# Side-chain substitutions in a minibinder against SsrA-binding protein

The site studied on bacterial SsrA-binding protein mixes exposed aromatic and aliphatic side chains with lysines and arginines. A binder must cover the nonpolar groups while leaving the charges either paired or in contact with water.

Target sequence: MNSKKQQGDGEKIVAANRKAFHDYFILERLEVGIALVGSEMRPCREGRVTLKDSYAEEIGGQLWLHDMHIGSNPFSNRMDHEPERKRRLLAHKSEIIKWGYKVRTSSMTIVPLKVYFKNGKVKVELGLAKGKAKYDKREALQKKDAKRDAERELGGRY

Starting binder sequence: SPEDAFKKYNFTPDQLVVLGEIQRQQFAEFDEIEANAPEERQDEMEDAVADKYVAKYQAYIRAVQ

All structures and outcomes described here were computed, and none was measured.

The binder had 65 residues in three helices. Helix 1 lay against target Y101, K102 and T105, helix 2 against target F21, H22 and F25, and helix 3 across the strand bearing target L27 and R29. Each variant was made from the best design so far and compared with it. Residues belong to the binder unless identified as the target's.

## L16W

With L16W, the variant was predicted to rank far below the starting design. L16, in helix 2, had rested against target F25, whereas the tryptophan variant could not be placed reliably on the target. The bulky indole may have exceeded the available space.

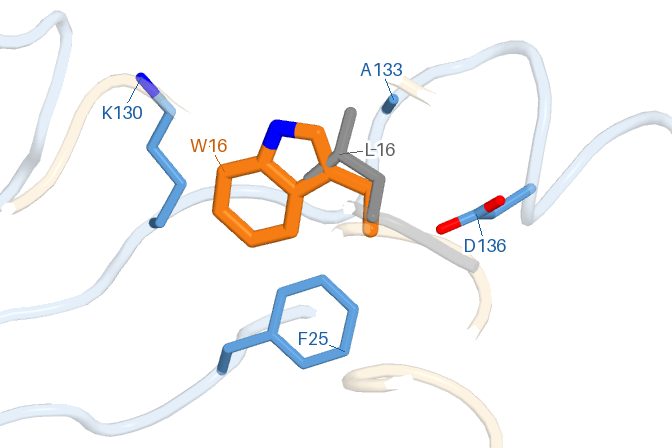
L16W near target F25 and K130, with the old side chain in gray, the new one in orange and target residues in blue. Each close-up shows one of several predicted models, with close polar atoms joined by dashes; the text follows the consensus of the predictions, so the two can differ.

## E44Y

E44Y undermined the modelled interaction. E44, in helix 3, had no persistent partner on the target, and the variant's binding position was uncertain, so the contacts did not explain the loss.

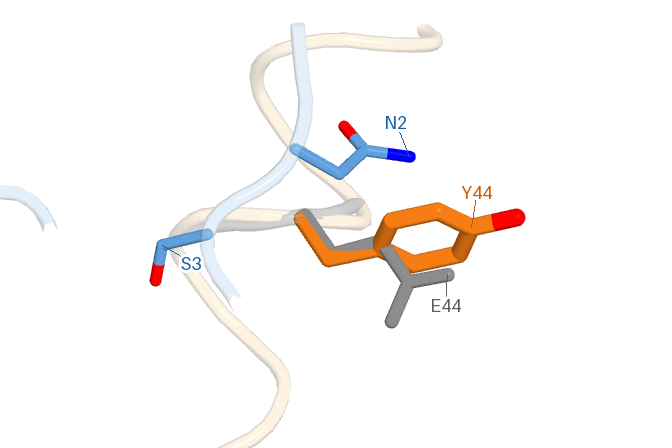
E44Y laid onto the earlier design's pose, near target N2 and S3.

## Y9W

For Y9W, predicted binding improved. Y9, in helix 1, had lain against target L27, K102 and M108. Tryptophan kept these neighbours but gave up hydrogen bonds to target E28 and K130. Its broader ring may have covered the nonpolar patch well enough to compensate.

Elsewhere, F11 reached target M108, while F30 lost contact with target R18 and F21, and E34 lost its salt bridge to target R18. Y9W was carried forward.

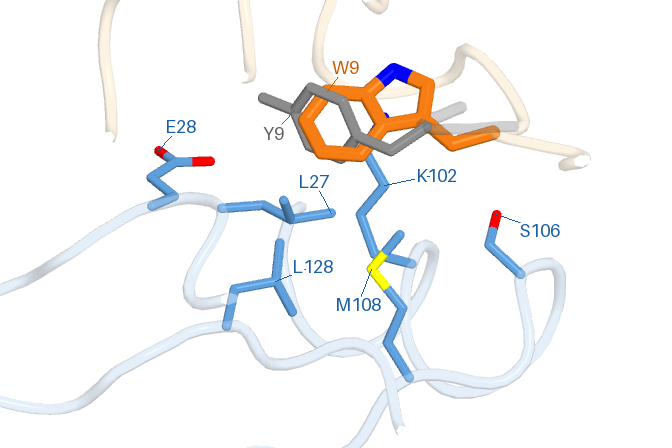
Y9W among target L27, E28, K102 and M108.

## D4E, A5E, W9Y and Q26M

Introduced together, D4E, A5E, W9Y and Q26M compromised the predicted affinity. In helix 1, position 4 lost its backbone hydrogen bond to target K102, and position 5 left target K98. Y9 recovered the hydrogen bond to target E28, while M26, like Q26, only grazed target F21. The binder shifted, suggesting that helix 1 had been unsettled, although no single substitution could be blamed.

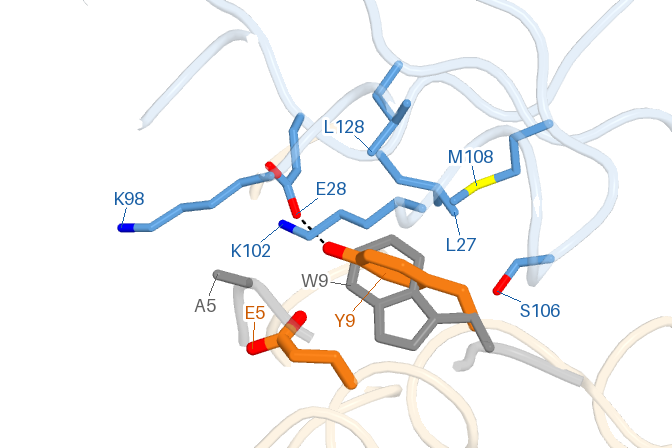
W9Y and A5E with target L27, E28, K98, K102 and M108.

## F27L

Introducing F27L was predicted to raise binding. In helix 2, F27 had touched target F21, H22 and R148, and leucine retained target F21 and H22. Nearby, F30 returned to target F21, E34 paired again with target R18, and Q23 gained a hydrogen bond to the backbone of target H22. The smaller side chain probably let the helix settle more favorably. F27L joined Y9W in the best design so far.

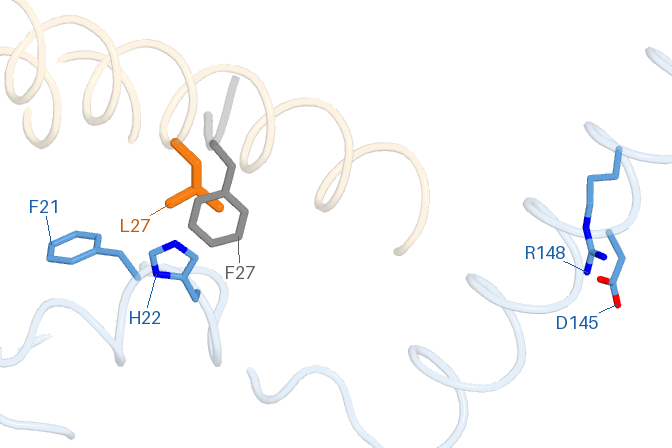
F27L beside target F21, H22 and R148.

## F30V

Here F30V sharply lowered computed binding. F30, in helix 2, had met the ring of target F21, but valine made no lasting contact and was probably too short to reach it. Q23 also lost its hydrogen bond to the backbone of target H22.

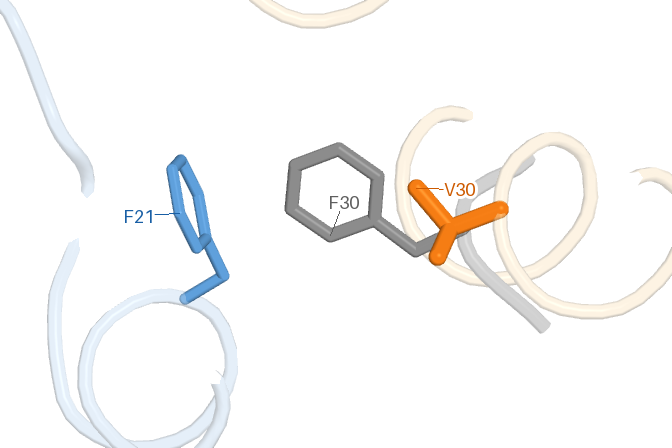
F30V beside target F21.

## L19F, R24G, L27V and E34K

With L19F, R24G, L27V and E34K, all in helix 2, predicted binding fell far below that of the best design so far. No dependable complex emerged. Previously, L19 had touched target F25, binder L27 had touched target F21 and H22, and E34 had paired with target R18. Lysine could repel that arginine, and glycine could destabilize the helix even though R24 had no regular target partner. The effects could not be separated.

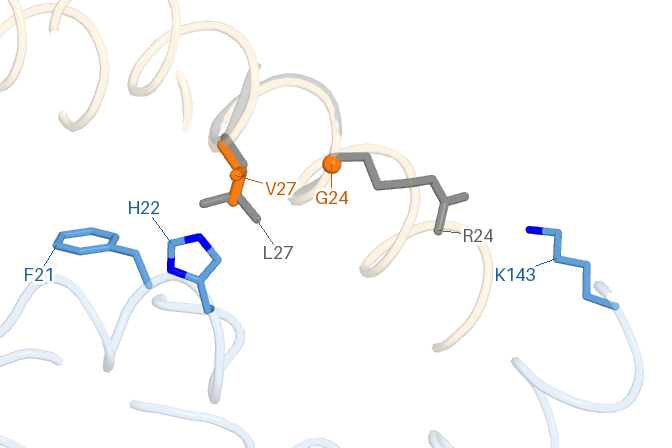
L27V and R24G laid onto the earlier design's pose, near target F21, H22 and K143.

## L27T

L27T weakened the modelled interaction. Threonine kept leucine's contact with target H22 but lost target F21. Being shorter, polar and branched at the β-carbon, it probably suited both the aromatic surface and the helix less well.

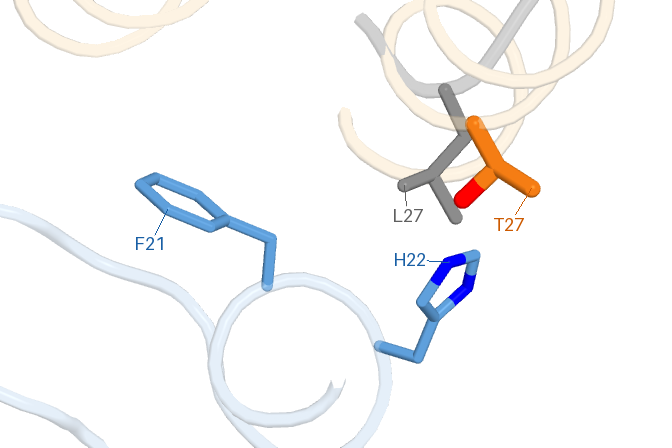
L27T beside target F21 and H22.

## Q26A

For Q26A, predicted binding was much weaker. Q26, in helix 2, had only brushed target F21, and alanine had no stable contact. Farther away, D4 and K7 lost backbone hydrogen bonds to target K102, while other contacts formed. The small local change did not readily explain so large a loss.

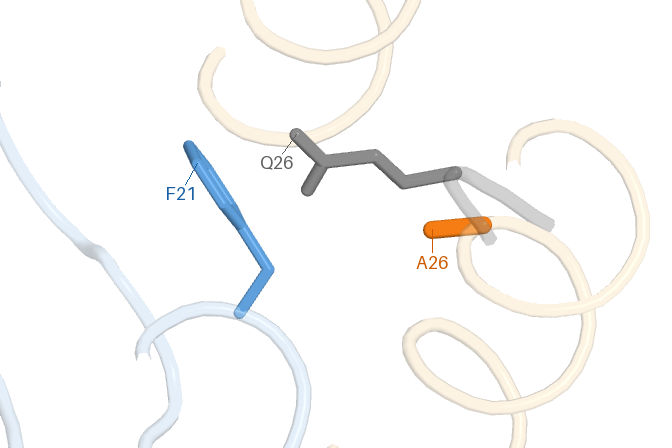
Q26A beside target F21.

## A5M

Introduced into helix 1, A5M roughly conserved the predicted affinity. Methionine kept alanine's contact with target K98 and also reached target S94. Touching this polar residue apparently added little, and A5 was retained.

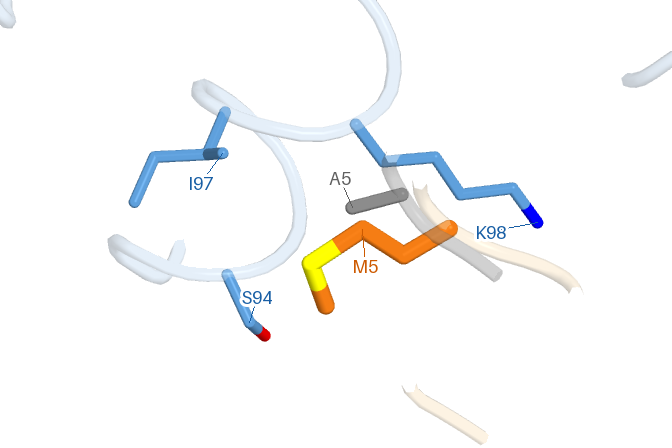
A5M near target S94, I97 and K98.

## D4E, A5E, L27I and R41E

Introducing D4E, A5E, L27I and R41E was predicted to lower binding. E4 lacked the backbone hydrogen bond to target K102, E5 moved to target Y101 and S106, and I27 touched target H22 without reaching target F21. Position 41 stayed out of the interface. As the binder shifted, F6 left target I97 and Y101. Both variants containing D4E and A5E thus shifted and fared worse, but the pair was never tested alone.

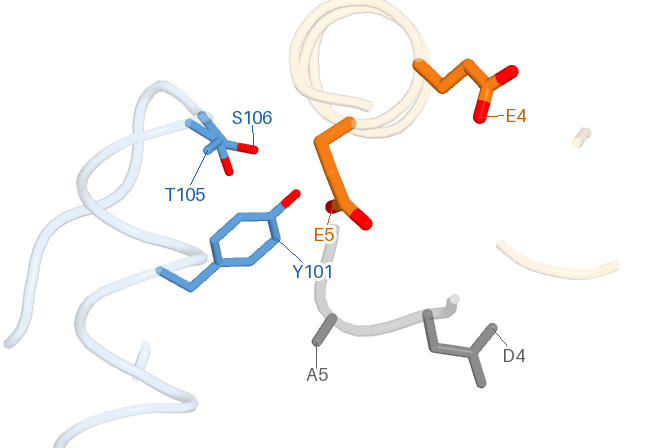
A5E and D4E near target Y101, T105 and S106, with the old binder laid onto the new pose.

## E44A

Here E44A kept computed binding about steady and was not adopted. Neither residue engaged the target consistently. Since the glutamate was dispensable, the earlier loss with E44Y probably arose from adding tyrosine rather than from removing a charge.

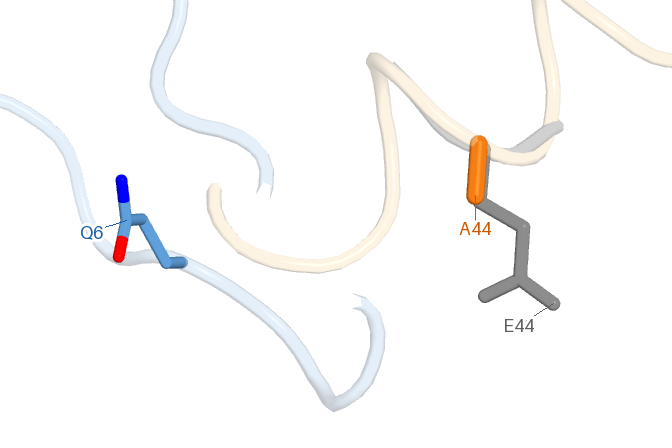
E44A near target Q6.

## K7E

With K7E, the variant was predicted to rank alongside the best design so far. Both residues hydrogen-bonded to target K102 through the backbone, which may explain why this helix 1 position tolerated a reversal of charge. K7 was retained.

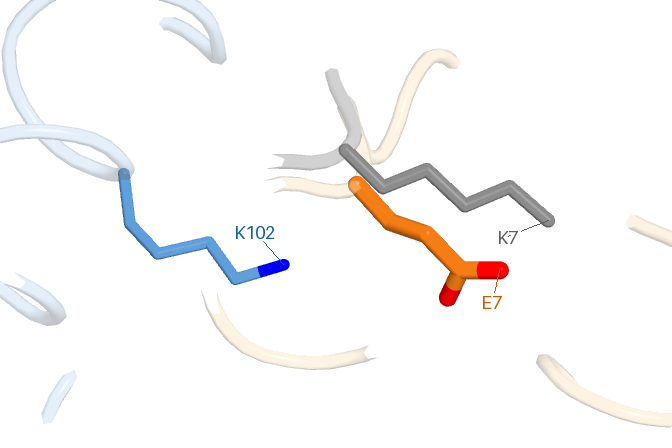
K7E beside target K102.

## F6S

F6S severely undermined the modelled interaction. Phenylalanine had nestled against target I97 and Y101, whereas the small, polar serine held no partner. D4, A5 and K7 also lost contacts, suggesting that the ring had anchored this part of helix 1.

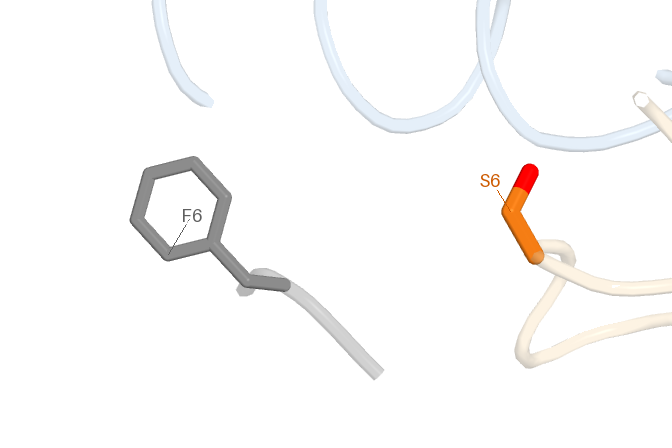
F6S with the old binder laid onto the new pose and no target residue close enough to be drawn.

## L19K

For L19K, predicted binding was greatly weakened. Leucine had lain against target F25, and the lysine variant had no well-defined placement. A likely cause was the cost of stripping water from a charged group at a nonpolar contact.

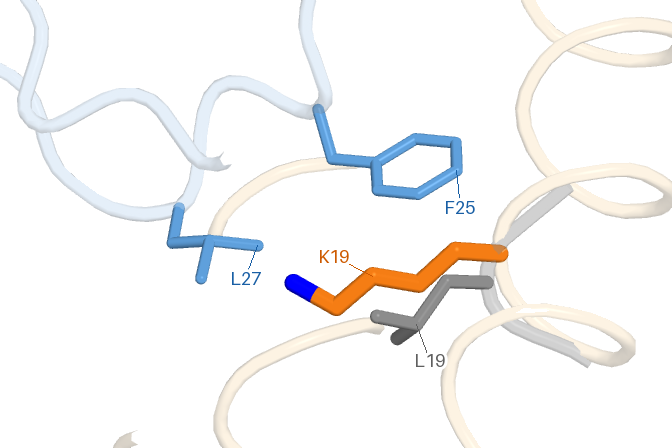
L19K laid onto the earlier design's pose, near target F25 and L27.

## K7R, L16F, Y57E and Q58N

Together, K7R, L16F, Y57E and Q58N gave a far lower predicted affinity. The arrangement of the complex was uncertain, leaving only the old contacts as a guide. K7 had bonded through the backbone, and L16 had skimmed target F25 and K130. In helix 3, Y57 had covered target F25, I26 and L27, and Q58 had hydrogen-bonded to the backbone of target L27. A charge on that nonpolar strand and a shortened amide were plausible causes, though neither was isolated.

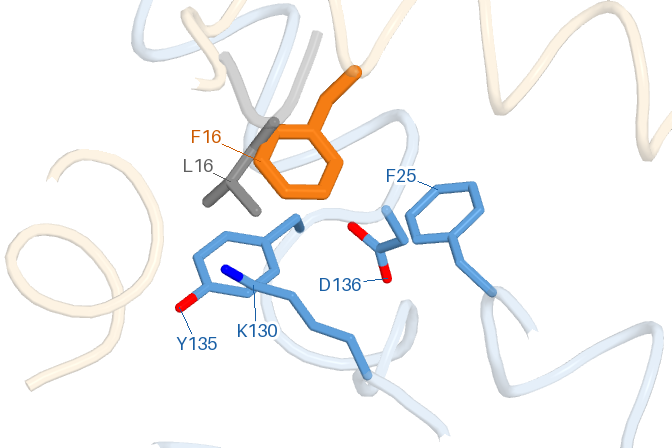
L16F near target F25, K130, Y135 and D136.

## W9Y, L16F, Q23H and E40D

Introducing W9Y, L16F, Q23H and E40D was predicted to raise binding. Y9 kept its nonpolar contacts and regained hydrogen bonds to target E28 and K130. F16 pressed against target F25 and K130, which leucine had scarcely reached, suggesting that a phenyl ring fitted where an indole had not.

H23 kept glutamine's hydrogen bond to the backbone of target F21 and its contact with target F25, exchanging the other hydrogen bonds for packing against target H22 and K132. The shorter D40 largely withdrew from target K5. Elsewhere, P2 reached target Y101 and F6 left target I97. All four substitutions were carried forward, and the gain could be assigned only to the set.

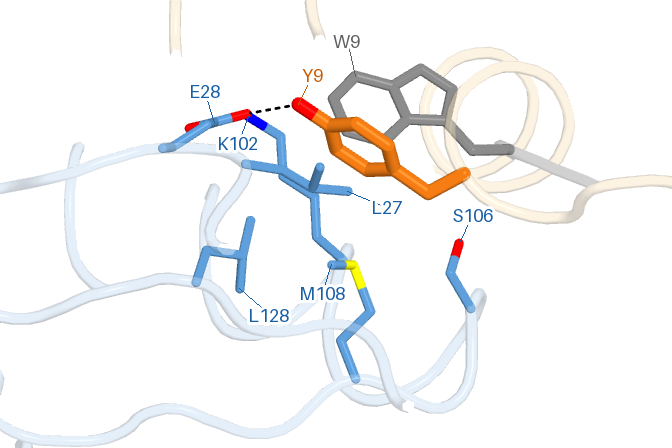
W9Y among target L27, E28, K102 and M108.

## The resulting design

The last variant was the best overall, with a confidently modelled interface and far better predicted binding than the start. Since position 9 had returned to tyrosine, its net substitutions were L16F, Q23H, F27L and E40D.

Final binder sequence: SPEDAFKKYNFTPDQFVVLGEIHRQQLAEFDEIEANAPEDRQDEMEDAVADKYVAKYQAYIRAVQ

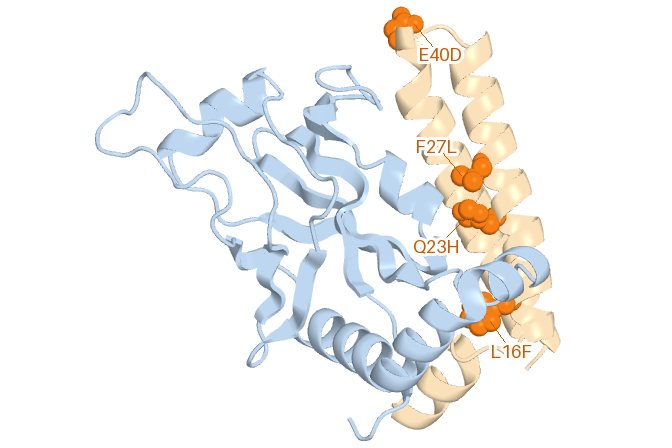
The final complex, with the target in pale blue, the binder in pale orange and side chains that differ from the start as orange spheres.

## What the target asks of a binder

The predictions favored nonpolar cover for target F25 and L27, supplied by F11, F16, L19, V54, Y57 and I61. They also favored aromatic rings at position 6, against the target helix bearing Y101 and T105, and at position 30, against target F21. At position 9, tryptophan beat tyrosine as a single substitution, although the best combination contained tyrosine. Leucine was the preferred residue at binder position 27, even though it finally touched only target H22.

Polar contacts bordered this core. H23 and Q58 hydrogen-bonded to the target backbone, E34 paired with target R18, D47 with target R29 and K114, and D51 with target R29. None of these positions was tested alone.

The predictions disfavored small side chains at positions 6 and 30, tryptophan at 16, lysine at 19 and threonine at 27. They also disfavored alanine at 26 and tyrosine at 44, so a position with little target contact was not necessarily free to vary.